Biochemist: Which surface does this minibinder cover on its target, the biotin carboxyl carrier protein of acetyl-CoA carboxylase from Thermobifida fusca? Here are the sequences.

Target: MPATRVITSPVSGHFYRRPKPDAPPFVEEGQRVEAGQTIGMVEAAKQFTEVKSVSSGTLAEFAVHDRQKLAEGDTIARIAEP

Starting binder: SAADRREVERLLRLARLMFTGPEIRPFLRRHRAARRAGASDAQLIELVQDFMVAQMREDGWDVPDDQ

This is the structural model for those sequences.
């Protein structure tokens, strides 16, 4: 059976899935990712934290939009494992 | 410290991931020059952090001042 892994925010801050507002995201929904691959970042008070996939699989969806304010532990994305 | 040095390198990797335009190479040169001139790892961390916030704003993000 396929498994789904939830990627959560490691810190509080604002989430960014892309380098610029008008650029494609680092990883598109439906795209394959590897464990440890960066799918976004969270910024607060000049502190930058990468958001990485915990598993290999397909990035099924982002649960949050760019600039969304997150608390530590908030769901960011779902990874569908083969 | 070793931890600060790892943080400098982590931030530099992230900066290269986020900023692929003409600004990244001149910044990397300035950062290397600061290192050669004796800047501490803490100072080098701050240089990358300041660059990243400034460049995000230049690129069109509304990056808030921390409150």

Structural biologist: It covers a patch of strands and loops where the target's Tyr16, Phe26, Met41 and Phe48 lie among charged residues such as Lys46, Glu50 and Arg67. The binder meets it with helices 1 and 3 and the loop that follows. All structures and outcomes here are computed, with none measured.

Biochemist: The starting design is our template. What does binder Val53 to Leu do in helix 3?

Structural biologist: It is predicted to be harmless, but no better. Valine packs against the target's Lys46 and Phe48, while leucine keeps only Lys46, a loss the interface seems to absorb.

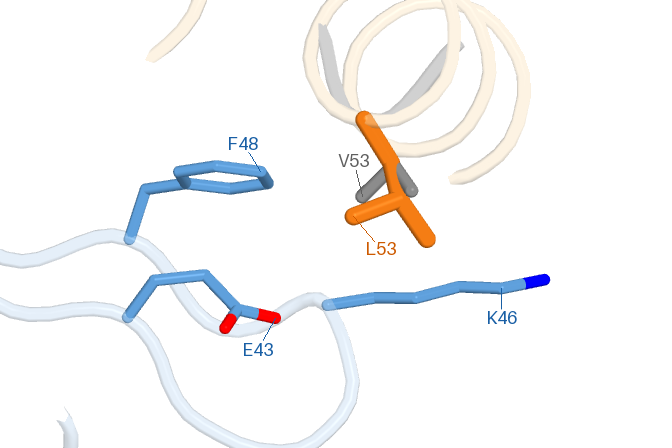
Val53 to Leu near target Glu43, Lys46 and Phe48, with the old side chain gray, the new one orange and target residues blue. These views use one predicted model apiece and draw its polar contacts as dashes; the text follows the consensus of the predictions, so the two can differ.

Biochemist: What about Glu9 to Arg and Leu14 to Ala in helix 1, with Gln49 to Arg in helix 3?

Structural biologist: The calculation shows no preference. Position 9 stays without a stable contact, and position 14 trades target Glu50 for Met41. Arg49 still packs on target Lys46 and adds hydrogen bonds to the backbone there and at Ala45. Binder Arg13 pairs with target Glu50 but nears the like-charged Lys52, so gains and losses may cancel.

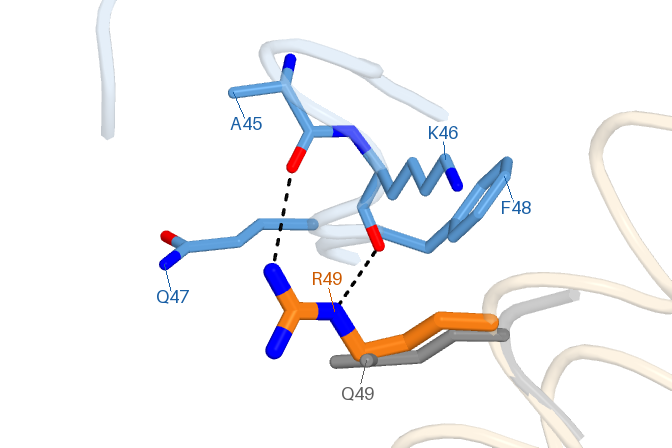
Gln49 to Arg beside target Ala45, Lys46, Gln47 and Phe48.

Biochemist: And Met56 to Phe, in helix 3?

Structural biologist: That is predicted to diminish binding severely. Methionine lies against the target's Tyr16 and Phe48, whereas the variant has no reliable placement. A rigid ring probably cannot fit where the flexible chain does.

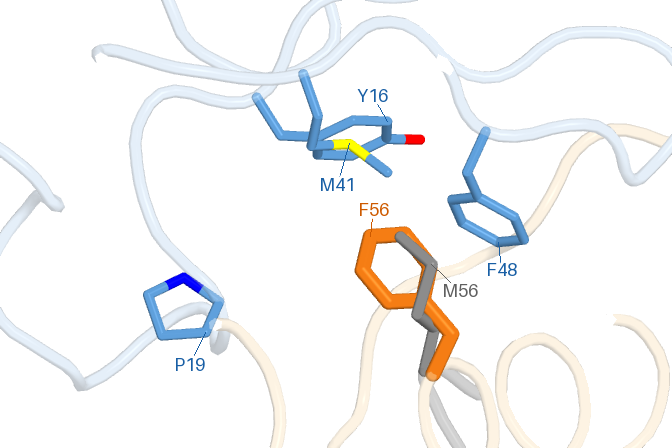
Met56 to Phe among target Tyr16, Pro19, Met41 and Phe48.

Biochemist: Suppose Met56 goes to Arg, with Arg10 to Ser and Gly60 to Asp.

Structural biologist: This variant underperforms badly in silico. Arg56 keeps target Phe48 but loses Tyr16. In helix 1, Ser10 hydrogen-bonds to target Glu50 and Lys52, replacing arginine's salt bridge to Glu50 and bond to the Phe48 backbone. Asp60 loses glycine's faint touch on target Pro21. The whole binder shifts, and no single substitution can be blamed.

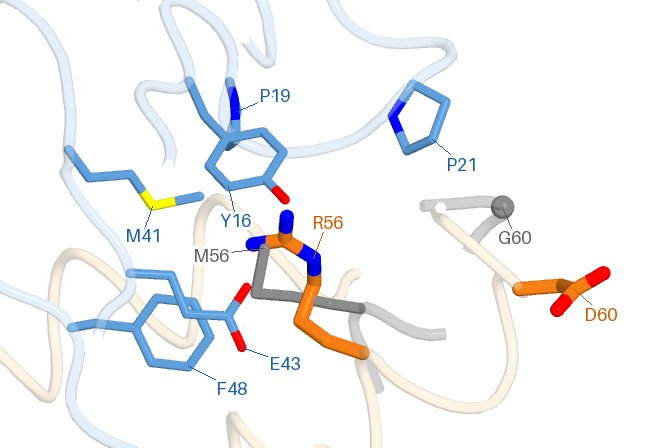
Met56 to Arg and Gly60 to Asp near target Tyr16, Pro21 and Phe48.

Biochemist: How does Arg10 to Ser fare with Leu17 to Val and Asp50 to Ile?

Structural biologist: The calculation strongly disfavors it. Ser10 manages only a hydrogen bond to target Glu50, the shorter Val17 keeps Phe26 but loses Thr38, and Ile50 cannot replace the salt bridge to Lys46. These losses plausibly add up.

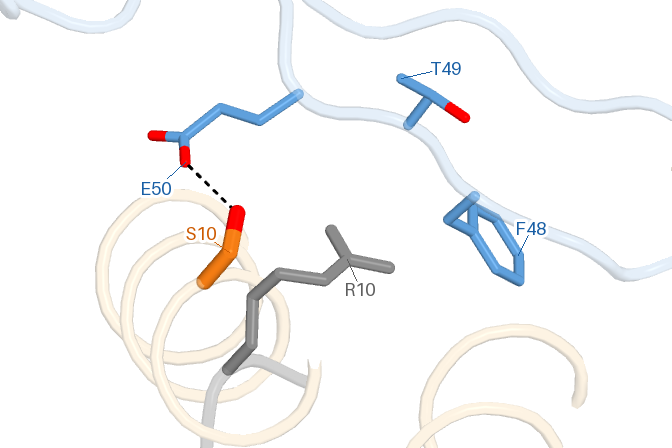
Arg10 to Ser facing target Phe48, Thr49 and Glu50.

Biochemist: What happens with Gln49 to Tyr alone?

Structural biologist: It is predicted to be very harmful. Glutamine packs on target Lys46, and tyrosine adds Phe48 and a hydrogen bond to Glu43. However, binder Asp50 and Val53 both lose Lys46, which now pairs with binder Glu46, and binder Asp66 nears the like-charged target Glu43. The ring seems to gain contacts at its neighbors' expense.

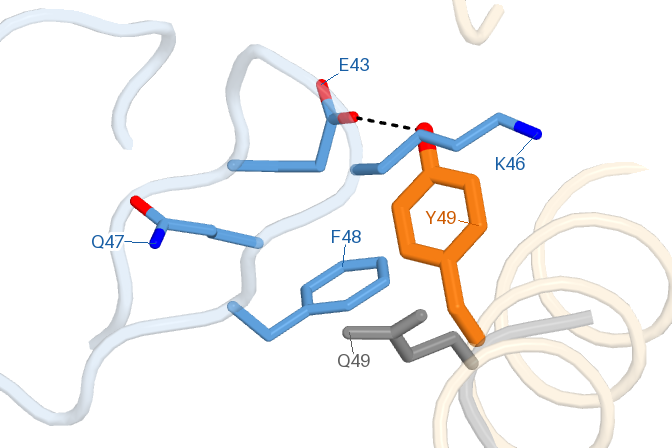
Gln49 to Tyr beside target Glu43, Lys46, Gln47 and Phe48.

Biochemist: In the loop after helix 3, what about Trp61 to Glu?

Structural biologist: Predicted binding falls sharply. Tryptophan nestles among the target's Tyr16, Arg18, Pro19, Lys20, Pro21, Asp66 and Arg67, and hydrogen-bonds to the Pro19 backbone. With glutamate, no dependable pose emerges, presumably because a small, charged group cannot replace that broad ring.

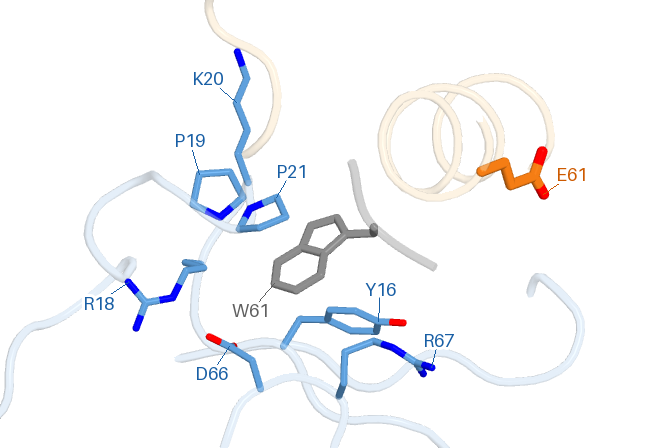
Trp61 to Glu, overlaid on the template's pose, near target Tyr16, Pro19 and Arg67.

Biochemist: Take Met18 to Glu, Gln49 to Ile and Met52 to Glu together.

Structural biologist: They are heavily disfavored by the calculation, which cannot place the binder confidently. In the template, Met18 covers target Phe26 and Met41, Met52 covers Phe48, and Gln49 meets Lys46. Burying carboxylates against nonpolar residues is probably costly, though the substitutions are not separated.

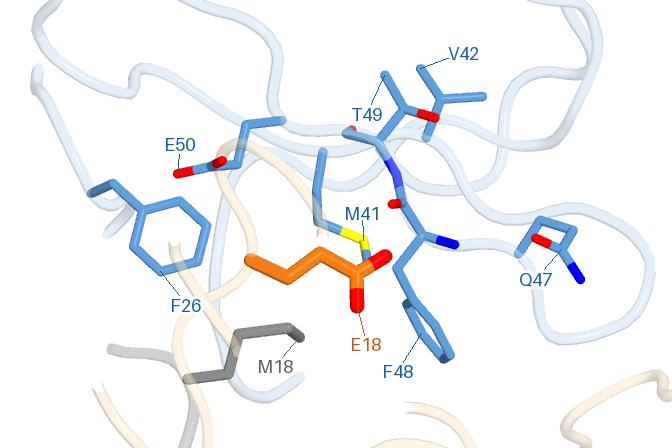
Met18 to Glu, overlaid on the template's pose, near target Phe26, Met41 and Phe48.

Biochemist: And Val53 to Asp, Trp61 to Ile and Pro64 to Asn?

Structural biologist: That combination falls far short in silico, with no trustworthy pose. It puts a charge where valine meets target Phe48, removes the tryptophan ring, and replaces a proline that grazes target His14 and Arg67. Losing the ring may be enough, but is not isolated here.

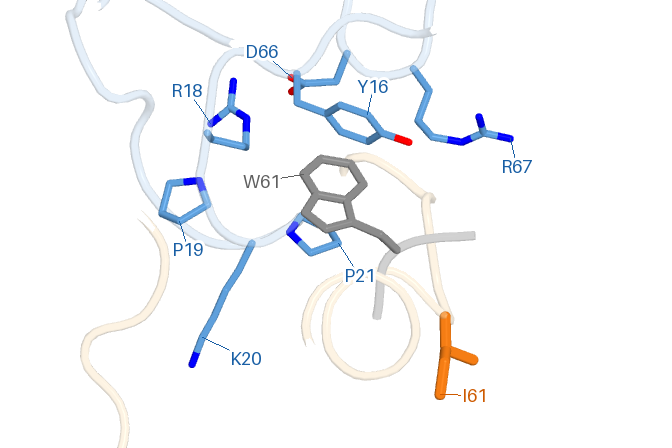
Trp61 to Ile, overlaid on the template's pose, near target Tyr16, Pro19 and Arg67.

Biochemist: What of Val53 to Ile, Met56 to Arg and Asp62 to Glu?

Structural biologist: The set is predicted to be very harmful, and its placement is uncertain. Ile53 is a mild change, and Glu62 retains the charge that pairs aspartate with target Arg67. I suspect Arg56, which brings charge to methionine's spot against target Tyr16 and Phe48, but cannot single it out.

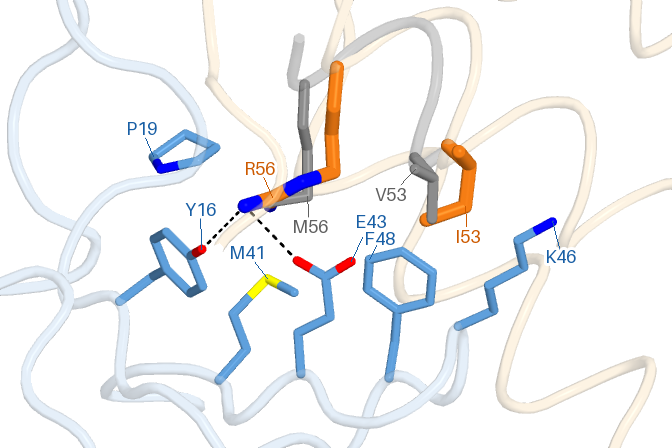
Met56 to Arg and Val53 to Ile near target Tyr16, Lys46 and Phe48.

Biochemist: How about Asp50 to Ser, in helix 3?

Structural biologist: It comes out neutral in the calculation. The salt bridge to target Lys46 becomes a hydrogen bond, so a polar partner appears sufficient.

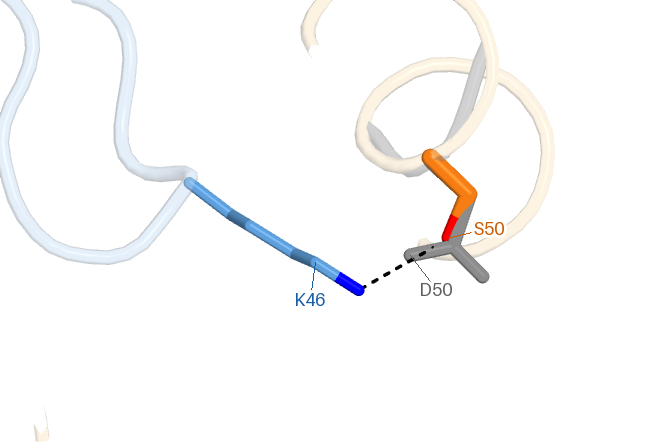
Asp50 to Ser beside target Lys46.

Biochemist: And Leu14 to Phe, Gln49 to Glu and Val53 to Ala?

Structural biologist: Together they are predicted to diminish binding greatly, leaving no credible pose. Phenylalanine may crowd leucine's place by target Glu50, alanine offers less to Lys46 and Phe48, and glutamate adds charge beside Lys46. Their separate effects are unknown.

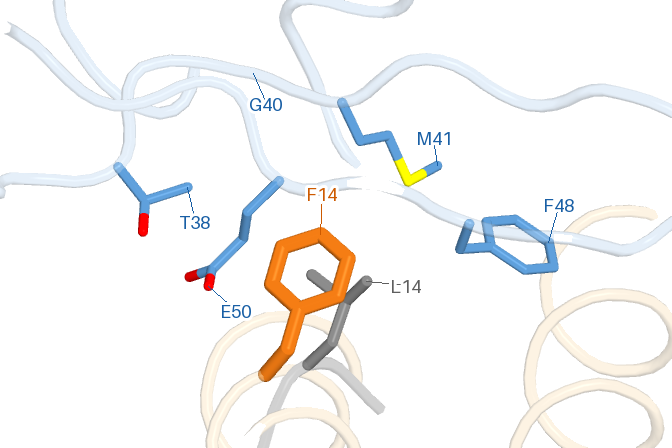
Leu14 to Phe near target Thr38, Met41, Phe48 and Glu50.

Biochemist: Near the binder's end, what does Asp66 to Glu do?

Structural biologist: It makes little difference in silico. Aspartate rests on target Ala45 and glutamate finds no lasting partner, suggesting that this contact matters little.

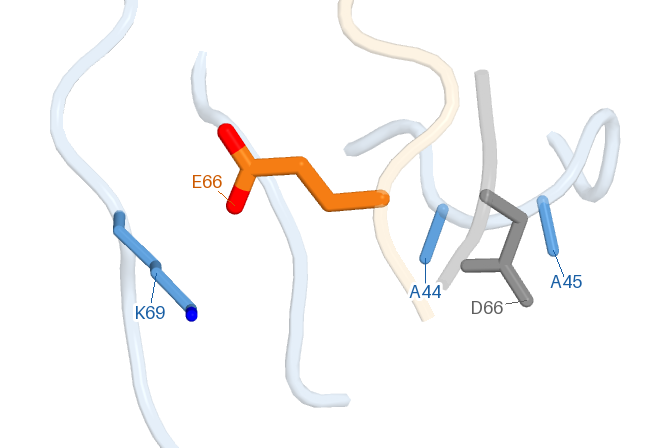
Binder Asp66 to Glu near target Ala44, Ala45 and Lys69.

Biochemist: Back in helix 1, what about Leu17 to Trp?

Structural biologist: It is predicted to boost binding, and becomes the template. Tryptophan keeps leucine's contacts with target Phe26 and Thr38 and extends to Gly40. Glycine has no side chain, which probably leaves room for the flat ring.

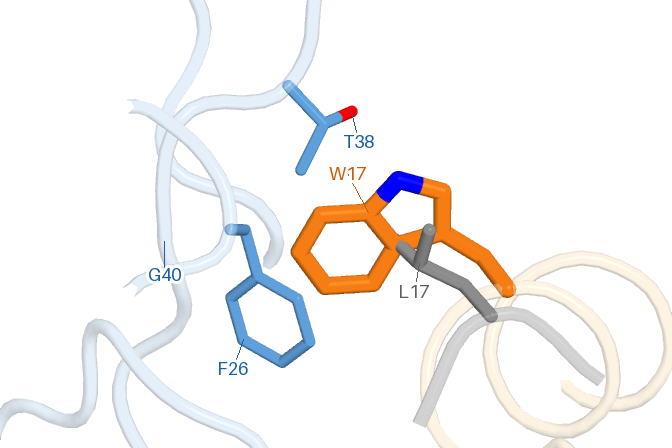
Leu17 to Trp against target Phe26, Thr38 and Gly40.

Biochemist: Suppose Trp17 returns to Leu, with Asp59 to Asn and Trp61 to Tyr.

Structural biologist: The variant underperforms by a wide margin in silico. Leu17 touches only target Thr38, and binder Arg10 loses its salt bridge to target Glu50. Asn59 stays on target Lys20 and bonds to the Pro19 backbone. Tyr61 keeps most of tryptophan's packing but hydrogen-bonds to target Asp66 and the Arg18 backbone instead of Pro19. Reverting position 17 probably contributes, so tyrosine's own effect is unclear.

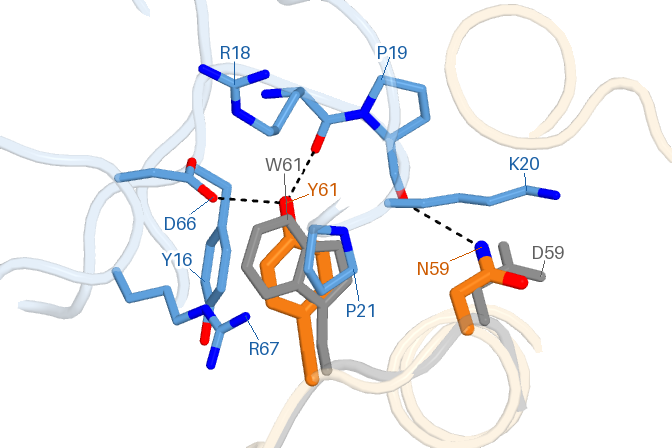
Trp61 to Tyr and Asp59 to Asn near target Arg18, Pro19, Lys20 and Asp66.

Biochemist: What does Pro22 to Glu do in helix 2?

Structural biologist: It is predicted to be helpful, and joins Trp17 in the template. Neither residue holds a contact with the target, so the interface does not explain the gain.

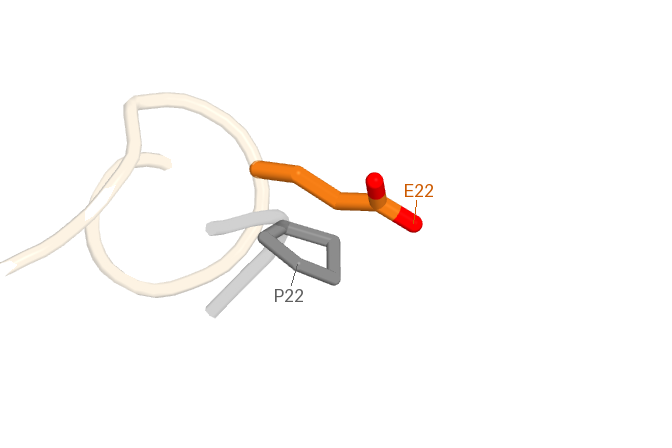
Pro22 to Glu, with no target residue close enough to draw.

Biochemist: And Arg13 to Gln, Glu46 to Asp and Asp59 to Asn?

Structural biologist: They perform about as well as the template in silico and are not kept. Binder positions 13 and 46 have no persistent target contact before or after. Asn59, like aspartate, packs on target Lys20, and binder Trp61 gains a hydrogen bond to the target's Arg18 backbone.

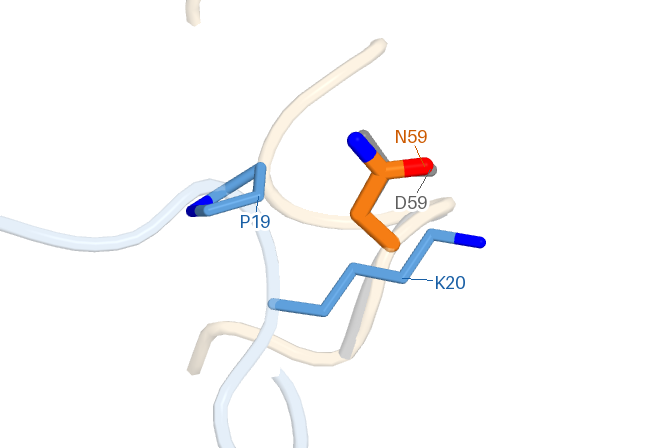
Asp59 to Asn beside target Pro19 and Lys20.

Biochemist: What about Asp62 to Pro, in the loop?

Structural biologist: The calculation disfavors it strongly. Aspartate holds target Arg67 through a salt bridge and a backbone hydrogen bond, while proline merely rests against it. Proline has neither a charge nor a backbone NH, which likely explains the loss.

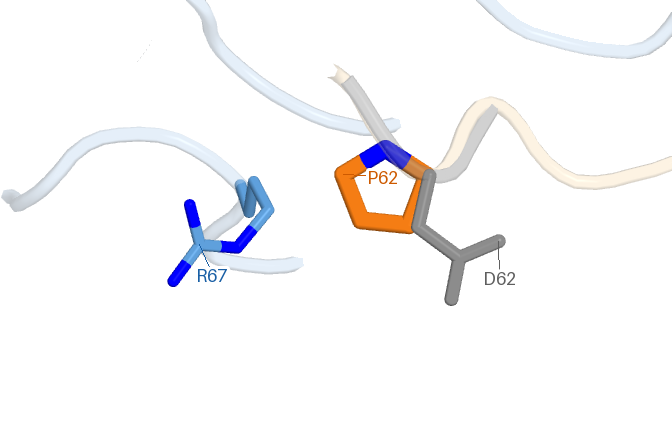
Asp62 to Pro beside target Arg67.

Biochemist: And Asp4 to Leu, Val48 to Ile and Asp59 to Asn?

Structural biologist: This variant outperforms the template in silico, and all three are kept. Binder positions 4 and 48 remain without stable target contacts. Asn59 stays on target Lys20, and Trp61 again bonds to the target's Arg18 backbone. That also happens in the neutral Asn59 variant, so the contacts leave this gain unexplained.

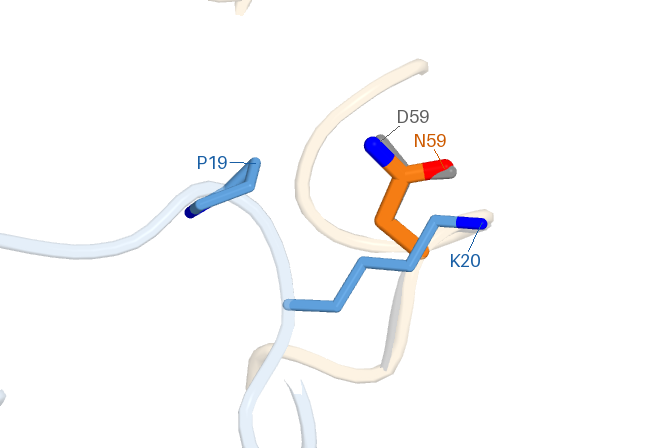
Asp59 to Asn near target Pro19 and Lys20.

Biochemist: Which design is best overall?

Structural biologist: That one, carrying Leu4, Trp17, Glu22, Ile48 and Asn59. It far outperforms the starting design in silico, with a confidently predicted interface.

Final binder: SAALRREVERLLRLARWMFTGEEIRPFLRRHRAARRAGASDAQLIELIQDFMVAQMRENGWDVPDDQ

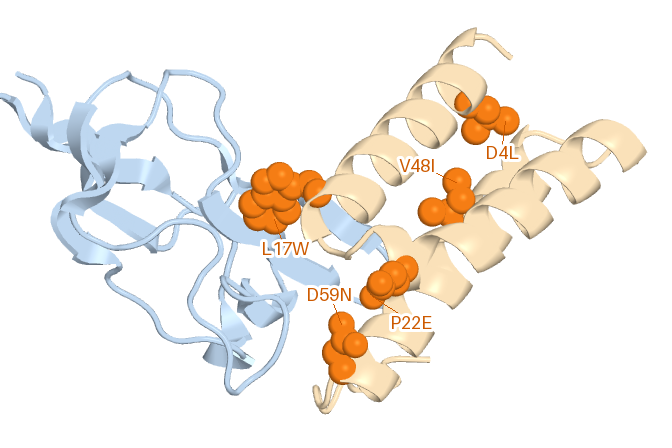
The final complex, with the target pale blue, the binder pale orange and side chains that differ from the start as orange spheres.

Biochemist: So what does this target want from a binder?

Structural biologist: The predictions favor tryptophan at binder position 61, against the target's Tyr16, Arg18 to Pro21 and Arg67, and another at 17, across target Phe26 and Thr38 to Gly40. Between them, they favor flexible Met56 on target Tyr16, Met41 and Phe48, supported by nonpolar binder residues at 18, 52 and 53.

Around that core, the favored design pairs binder Asp62 with target Arg67 and binder Arg10 with target Glu50, though Arg10 is never changed alone. Target Lys46 takes aspartate or serine at binder position 50.

The predictions argue against phenylalanine at 56, tyrosine at 49, glutamate at 61 and proline at 62. Less certainly, since the evidence comes from combined substitutions, they disfavor charges at binder positions 18, 52, 53 and 56, which face the target's nonpolar patch.